Nanobody substitutions against a TY-Chap domain

The surface covered by this nanobody was a patch of beta strands and surrounding loops, with acidic, basic and hydrophobic side chains close together. It belongs to a TY-Chap N-terminal domain-containing protein from Intrasporangiaceae, and the sequence used may be a single domain of that protein.

Target sequence: MTYAVELPARGPEDWAAWSASLAARIRSLGPEEDVLVSIPGVTRPHMLRQSRIFGLIPASMEDTSPWVRIRRDEEHAVAELIGSENFGGDYLLATEDEDRIDALGWRRPGNDPIEARIWSRWFPDDVPASAYLSLSDARAAADLVTRTLREVFVLTD

Starting nanobody: QLQLVETGGGLVKPGGSLRLSCVVSGFTVGLENVAWVRQAPGKELEWVSSISALAFSIYYEDSVKGRFTISTDNAKNTLYLQMSSLKPEDTAVYYCARVRPLFKGGVRVHWGQGTQVTVSS

Predicted structure:
């Protein structure tokens, strides 16, 4: 089951309350449940790679919007963020924005051909201390997601 | 309960075409990383093609580029592999797979029972 959350293009009125609500949702996730946060009012053009066959067919363009998914994987929560076109993802990001995302603690994908071309971060980002997702890990995941959306993706004025 | 069911395999002559289908349940196909994997008799599993969740990132193994096309249909919760210009070396059991990263690297894969593709004269 996916719990869908759509943000306004400029974000919620109260980021702290939004983050606390997200943390509570993350803590309550069962197996095979996730939260999908999107900002449909923010779009950037993305060239569809499949249309490059033979070089004679023009590539098609479609808009993409930012998204973050948070899911359970055993004792971890996993945050997954739409990837940069610069490493094969689907969202156009300037290098400055990529540097901000790296600084916030997201991991880039490897070069494995089957690996998703997304940013990821695990909570805990080490061996779990318990069989259950702790409140502090849920809060840390919500905090990372909140800071990332606020600092990089929502529209500012 | 996660379930992936492959159909559309069969016997085809070299140069022919087939369309494989994978109907999934227990997850939404467009929200996951999904792939086609194949195994010829006595050989290791080989990644054929993949498509990323929400991201439209698509991978093809070099030997199938230009001949195979992966796609999804979210309304039918189905993953497809359109195969054309088929060769005898494409003979294998084809599996539909959901792929998730592991914490320390590598991937966890859930797949179905597979569908046999045989390319011969």
């Amino acid at each position: 089951m996916t719990y869908a959350v759509e943000l306004p293009a400029r974000g919620p009125e109260d980021w702290a309350a939004w983050s606390a609500s997200l943390a509570a949702r993350i803590r309550s996730l069962g197996p095979e449940e996730d939260v999908l946060v999107s900002i449909p009012g923010v779009t950037r053009p993305h060239m569809l790679r499949q249309s490059r066959i033979f070089g004679l067919i023009p590539a098609s363009m479609e808009d993409t919007s930012p998204w973050v998914r948070i899911r359970r994987d055993e004792e971890h929560a996993v945050a997954e963020l739409i990837g940069s076109e610069n490493f094969g993802g689907d969202y156009l990001l300037a290098t400055e924005d990529e540097d901000r995302i790296d600084a916030l603690g997201w991991r880039r994908p490897g070069n494995d051909p089957i690996e998703a071309r997304i940013w990821s971060r695990w909570f805990p980002d080490d061996v779990p201390a318990s069989a259950y997702l702790s409140l502090s890990d849920a809060r840390a995941a919500a905090d990372l997601v909140t800071r990332t959306l606020r600092e990089v993706f929502v529209l500012t004025d | 309960q996660l379930q992936l069911v492959e159909t559309g395999g069969g016997l085809v002559k070299p140069g022919g075409s087939l369309r494989l289908s994978c109907v999934v349940s227990g997850f939404t196909v467009g929200l996951e990383n999904v792939a086609w994997v194949r195994q010829a008799p006595g050989k290791e599993l080989e990644w054929v093609s993949s498509i990323s969740a929400l991201a439209f990132s698509i991978y093809y193994e070099d030997s199938v580029k230009g001949r195979f096309t992966i796609s999804t249909d979210n309304a039918k919760n189905t993953l497809y592999l359109q195969m054309s210009s088929l060769k005898p070396e494409d003979t294998a059991v084809y599996y539909c797979a959901r792929v998730r990263p592991l914490f320390k690297g590598g991937v966890r894969v859930h797949w179905g029972q597979g569908t046999q593709v045989t390319v011969s004269s």

All structures were computed, and every verdict on binding was a prediction from the modeled interface, with nothing measured. Substitutions below are always in the binder, and the residues they contact are always the target's. Each variant was made from, and compared with, the working design, meaning the best one so far.

The first variant combined F56G in CDR2 with V107Y in CDR3, and scored far above the starting design. V107 had rested against target I114, and tyrosine kept that contact while also packing against D112 and hydrogen bonding to it, a bond valine's side chain cannot make. F56 had only grazed target L48, E62 and D90, so glycine gave up little. Either change could have helped, and both entered the working design.

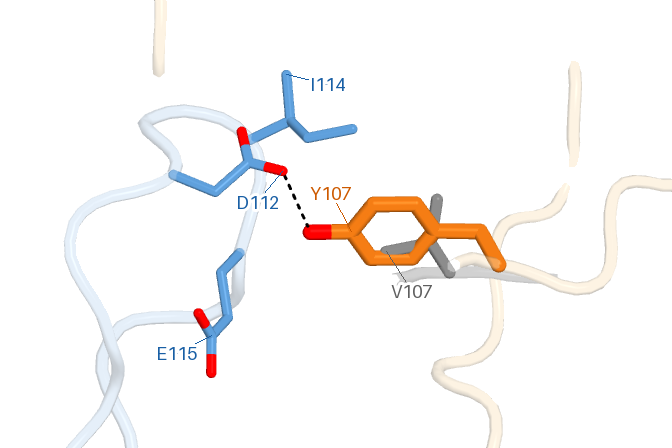
V107Y beside target D112, I114 and E115, with the old side chain gray, the new one orange and target residues blue. These views use one predicted model apiece and draw its polar contacts as dashes; the text goes by what most predictions agree on, which may be fewer bonds.

S50N with L54F, both in CDR2, scored about level with the working design and was not kept. Asparagine hydrogen bonded to the backbone of target P113 and leaned on I114, which serine had hardly reached. Phenylalanine stayed on target W67 but traded L36 for R69. Binder Y59 lost its packing against I114, so gains and losses may have canceled.

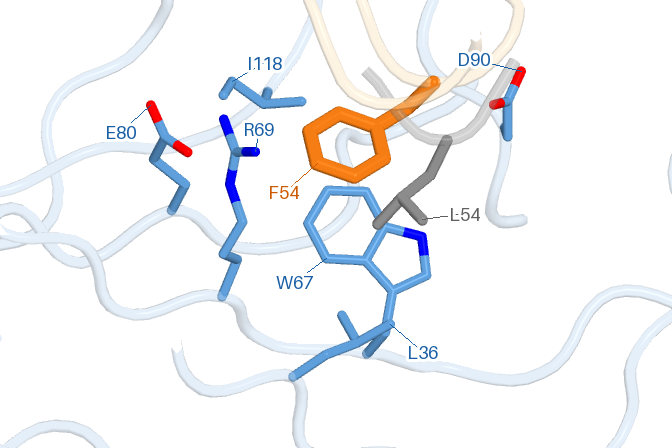
L54F among target L36, W67, R69 and I118.

N33P in CDR1, paired with the reversion G56F, came out far behind in the prediction. Position 33 swapped a glancing contact with target A116 for one with I114, and the restored ring again only skimmed the surface. The binder shifted, gaining hydrogen bonds through S50 and S52 but losing the salt bridge from its E32 to target R69. Either proline's constrained backbone or phenylalanine's bulk could have caused the move.

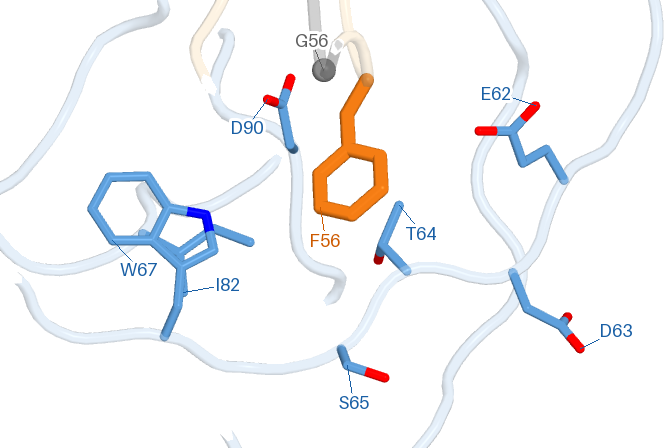
G56F near target E62, W67 and D90, with the old binder laid onto the new pose.

The variant carrying S50I and the CDR3 substitution R108N scored far below the working design. Isoleucine packed more closely on target I114, but arginine's salt bridges to D73 and E74 disappeared, leaving asparagine without a lasting partner. A long, positive side chain suits two adjacent acids, so its loss was the likelier cause.

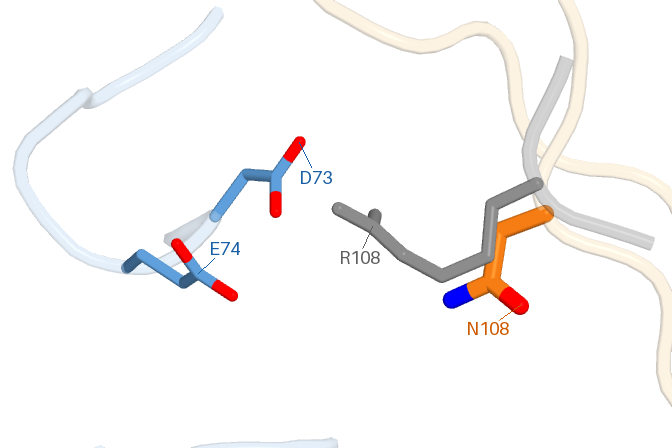
R108N beside target D73 and E74.

L31I in CDR1 with S52T in CDR2 left the prediction essentially unchanged, and neither was retained. Isoleucine lost leucine's contact with target T2 but preserved the hydrogen bond to R69, which came from the binder's backbone. Threonine sat against target A116 as serine had.

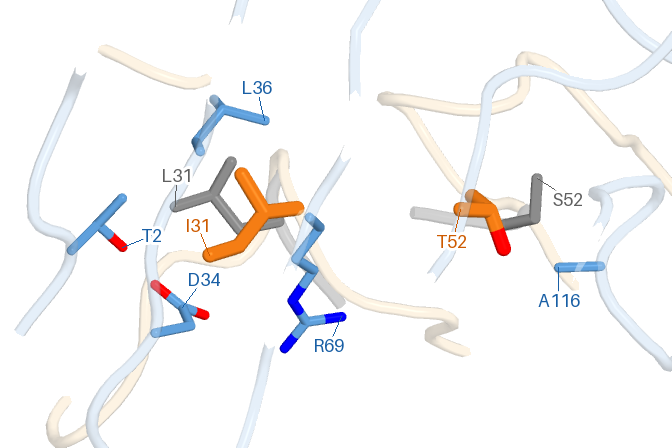
L31I and S52T with target T2, R69 and A116.

Two CDR3 substitutions, F103W and R108H, together scored below the working design. Tryptophan occupied much the same site as phenylalanine, on target H76, W122 and D126, with V127 replacing D125. Histidine, shorter than arginine and mostly neutral, held neither D73 nor E74, again suggesting that those salt bridges mattered.

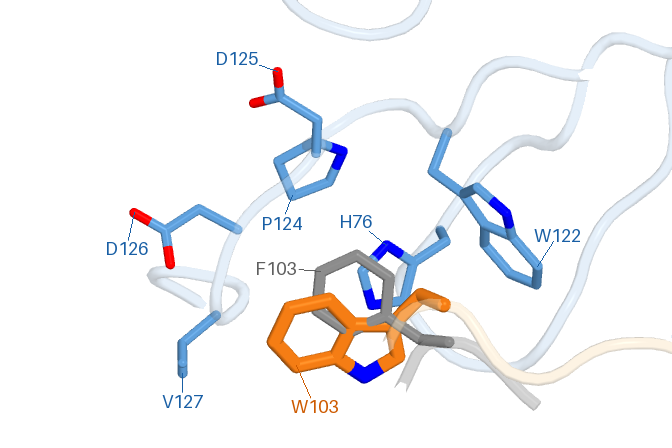
F103W against target H76, W122 and the loop from P124 to V127.

N33V with L54F came out ahead in the prediction. Valine settled against target A116, which asparagine had only brushed, making a small hydrophobic contact. Phenylalanine kept target W67 and reached I118 in place of L36, a fitting environment for an aromatic ring. L54F had brought no gain alongside S50N, which points toward valine, but the ring's contacts differed there, so the credit could not be divided. Both joined the working design.

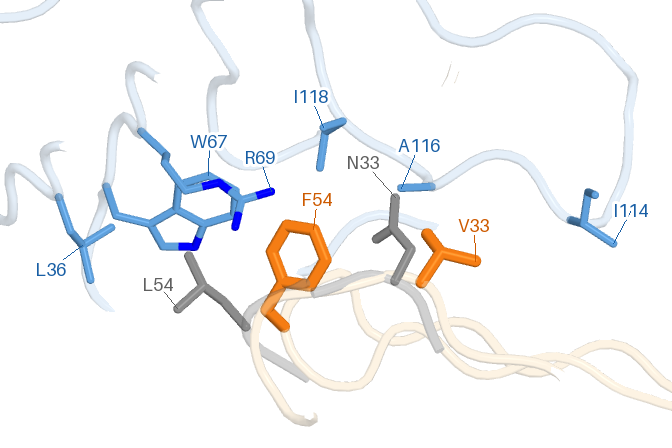
L54F and N33V with target W67, I114, A116 and I118.

F103P and K104S in CDR3 roughly tied with this new working design and were not adopted. Proline remained on target H76 and W122 while giving up D125 and D126, and neither lysine nor serine at 104 held a persistent contact. The aromatic ring's extra reach therefore seemed dispensable.

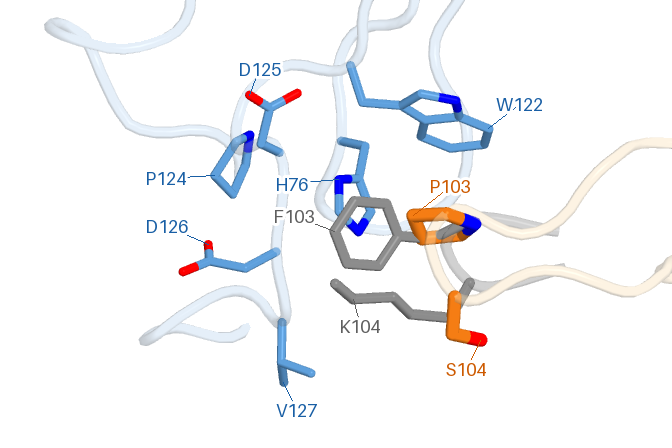
F103P and K104S near target H76, W122, D125 and D126.

With L31N and R108S, the nanobody scored below the working design. Asparagine kept the backbone hydrogen bond to target R69 and added a hydrogen bond to T2, but serine lost the salt bridges to D73 and E74. The binder also moved, giving F54 and S57 new contacts while separating its R98 from target E32. The missing charge pairs probably outweighed the additions.

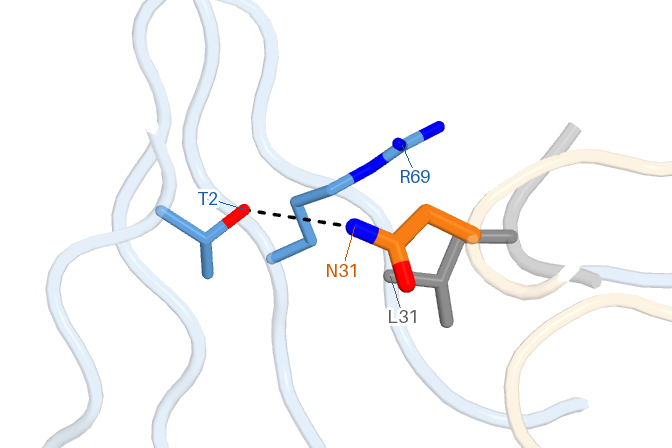
L31N beside target T2 and R69.

Combining F103P with G30S in CDR1 scored about the same, leaving the working design as it was. Position 30 had no regular partner before or after. Proline again covered target H76 and W122, this time adding a backbone hydrogen bond to target R107 with no evident benefit.

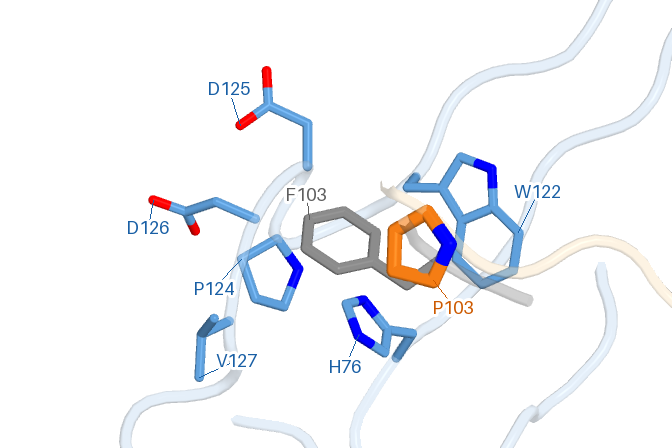
F103P against target H76 and W122.

G56F together with F103P came out behind in the prediction. Phenylalanine kept glycine's backbone hydrogen bond to target D90 and now pressed against L48 and D90, while proline held only W122. Since F103P had twice been tolerated, G56F was the likelier cause, although its contacts did not explain why.

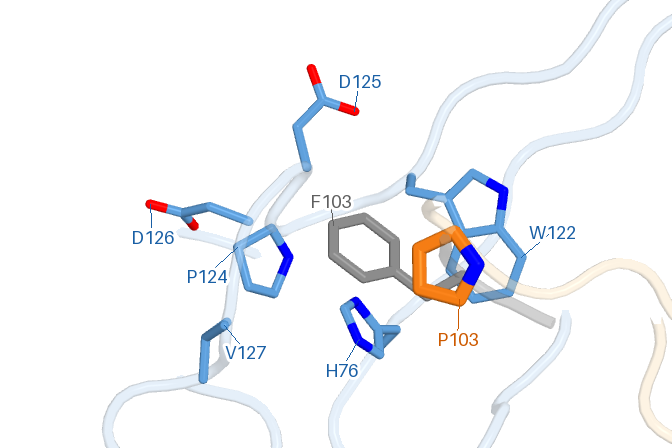
F103P near target H76, W122, D125 and D126.

The paired reversions G56F and Y107V scored far below the working design. Phenylalanine again lay against target L48 and D90, but the backbone hydrogen bond to D90 was gone. Valine lost tyrosine's packing and hydrogen bond with target D112 and found nothing in their place. The result suggested that polar contacts with these aspartates were worth more than added bulk at 56.

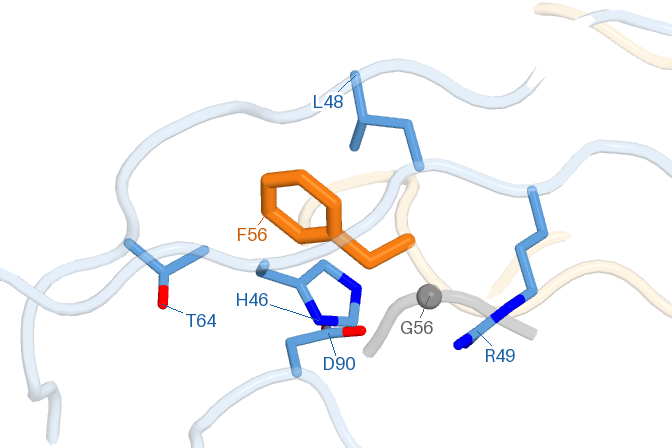
G56F among target H46, L48, T64 and D90.

E32Q in CDR1 and Y107H put the next variant far behind in the prediction. Histidine still hydrogen bonded to target D112, with its packing moved to I114. Neutral glutamine removed a like-charge approach to target D34 but also the salt bridge to R69, and only grazed the target's own E32. Binder V33 and R100 lost their packing on target A116 and R71, respectively. The broken salt bridge was a plausible cause, though histidine may have contributed.

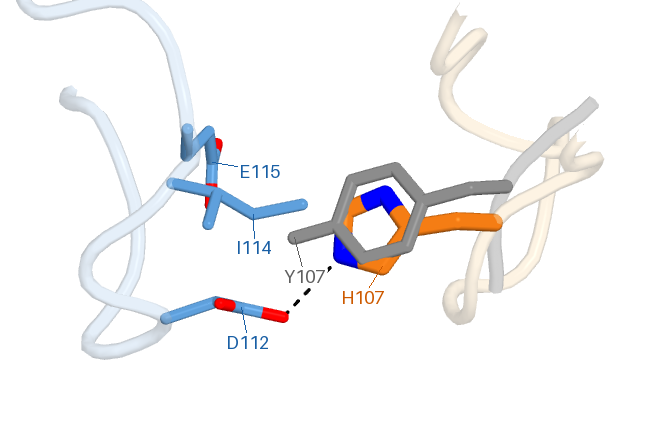
Y107H beside target D112, I114 and E115.

G26S in CDR1 with R100H in CDR3 scored far below the working design. Serine made only a faint contact with target E32, where glycine had none. Arginine had packed along target R71 despite the positive charges of R69 and R71, whereas histidine merely brushed D73. Arginines can stack against one another, and that packing may have been worth more than relief from repulsion.

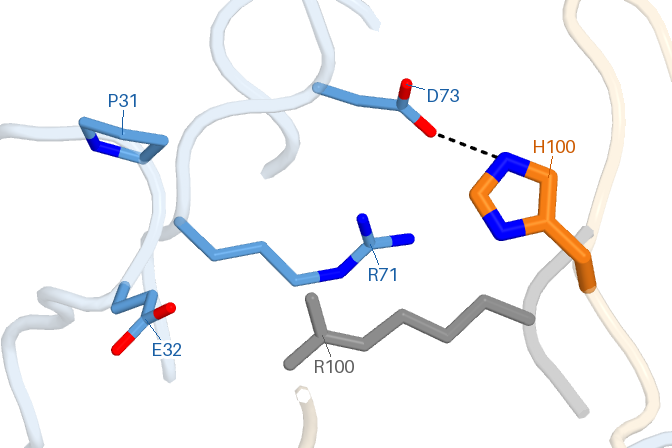
R100H near target E32, R71 and D73.

The CDR2 pair A55V and S57A came out behind. A55 had lightly touched the target loops around D90 and A116, and valine packed more firmly on W67, R117 and I118. At 57, slight contacts with target A116 and R117 dwindled to R117 alone. The contacts offered no clear explanation, though crowding by valine or loss of the serine hydroxyl was possible.

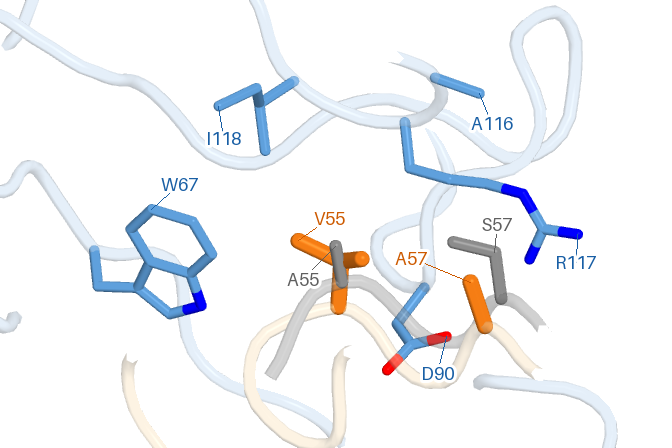
A55V and S57A with target W67, A116, R117 and I118.

Pairing S57Y with R98Y in CDR3 gave a variant that scored far below the working design. Y57 went beyond serine's light contacts, hydrogen bonding to the backbone of target P113 and resting on R117, and binder R100 gained a salt bridge to target D73. Y98, however, lost arginine's salt bridge to target E32 without replacing it. That was the clearest loss, although the bulk of Y57 could also have carried a cost.

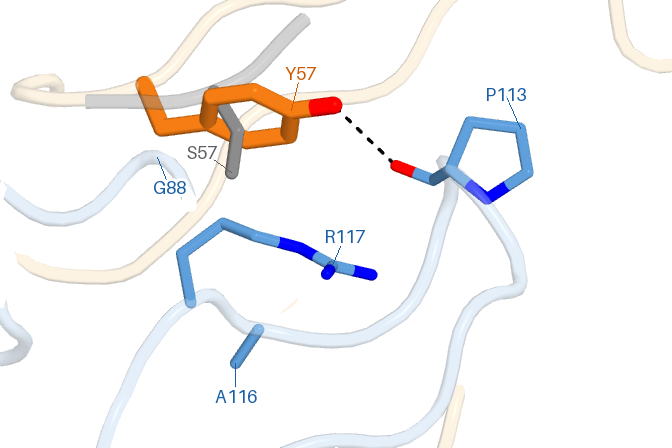
S57Y beside target P113, A116 and R117.

A55V with P101S in CDR3 scored below the working design. Valine exchanged alanine's scattered light contacts for packing on target W67. Serine skimmed target R71, D73 and W122 as proline had, along with E115, so no lost contact clearly accounted for the drop. Valine may have fitted poorly, or removing proline may have loosened CDR3.

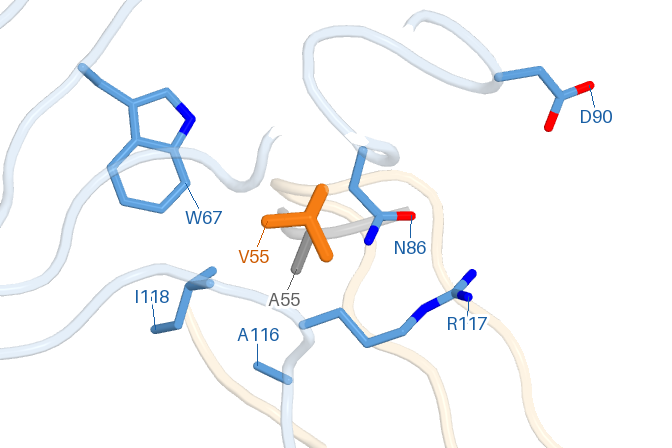
A55V among target W67, D90, R117 and I118.

E32I with A53Q in CDR2 came out far behind in the prediction. Isoleucine could not keep the salt bridge to target R69, and glutamine lost alanine's slight contact with D90. The binder shifted, taking V33 off target A116, moving F54 from W67 onto R69 and parting R98 from target E32. As with E32Q, this suggested that the binder's glutamate helped hold the pose.

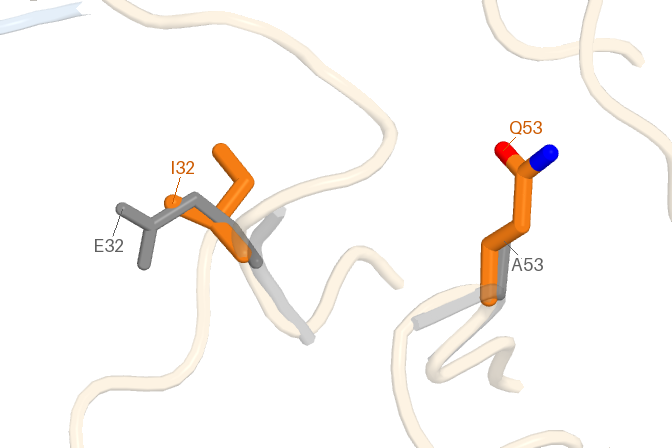
E32I and A53Q, with the old binder laid onto the new pose and no target residue close enough to be drawn.

The best design overall carried N33V, L54F, F56G and V107Y. It scored far above the starting nanobody, and its predicted interface was moderately confident.

Final nanobody: QLQLVETGGGLVKPGGSLRLSCVVSGFTVGLEVVAWVRQAPGKELEWVSSISAFAGSIYYEDSVKGRFTISTDNAKNTLYLQMSSLKPEDTAVYYCARVRPLFKGGYRVHWGQGTQVTVSS

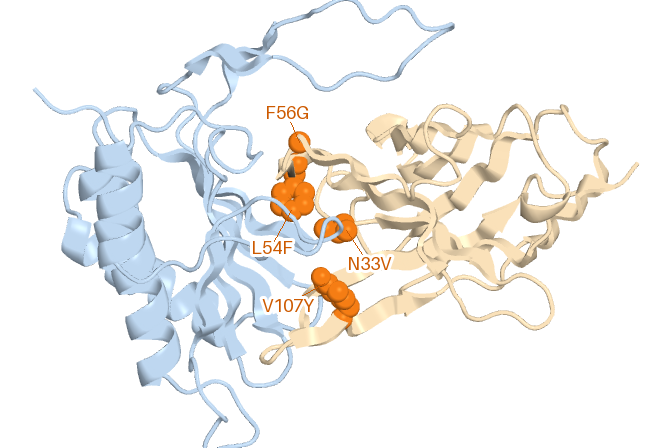
The final complex, with the target pale blue, the binder pale orange and the side chains that differ from the start as orange spheres.

Against this target, the predictions favored a binder that matched the surface charges, with glutamate at 32 facing target R69, arginine at 98 facing target E32, and arginine at 108 facing D73 and E74. They also favored keeping arginine at 100 against target R71, despite the like charge. Every variant that replaced one of these fell behind, although each carried a second substitution too.

Around those charges, the predictions favored a small hydrophobic valine at 33 on target A116, phenylalanine at 54 against W67 and I118, glycine at 56 with its backbone bonded to D90, and tyrosine at 107 hydrogen bonding to D112. Binder W47, S50 and Y59 covered target I114, and either phenylalanine or proline at 103 served against H76 and W122. The changes to avoid, on this evidence, were removing those charges, restoring phenylalanine at 56, and possibly placing proline at 33 or valine at 55.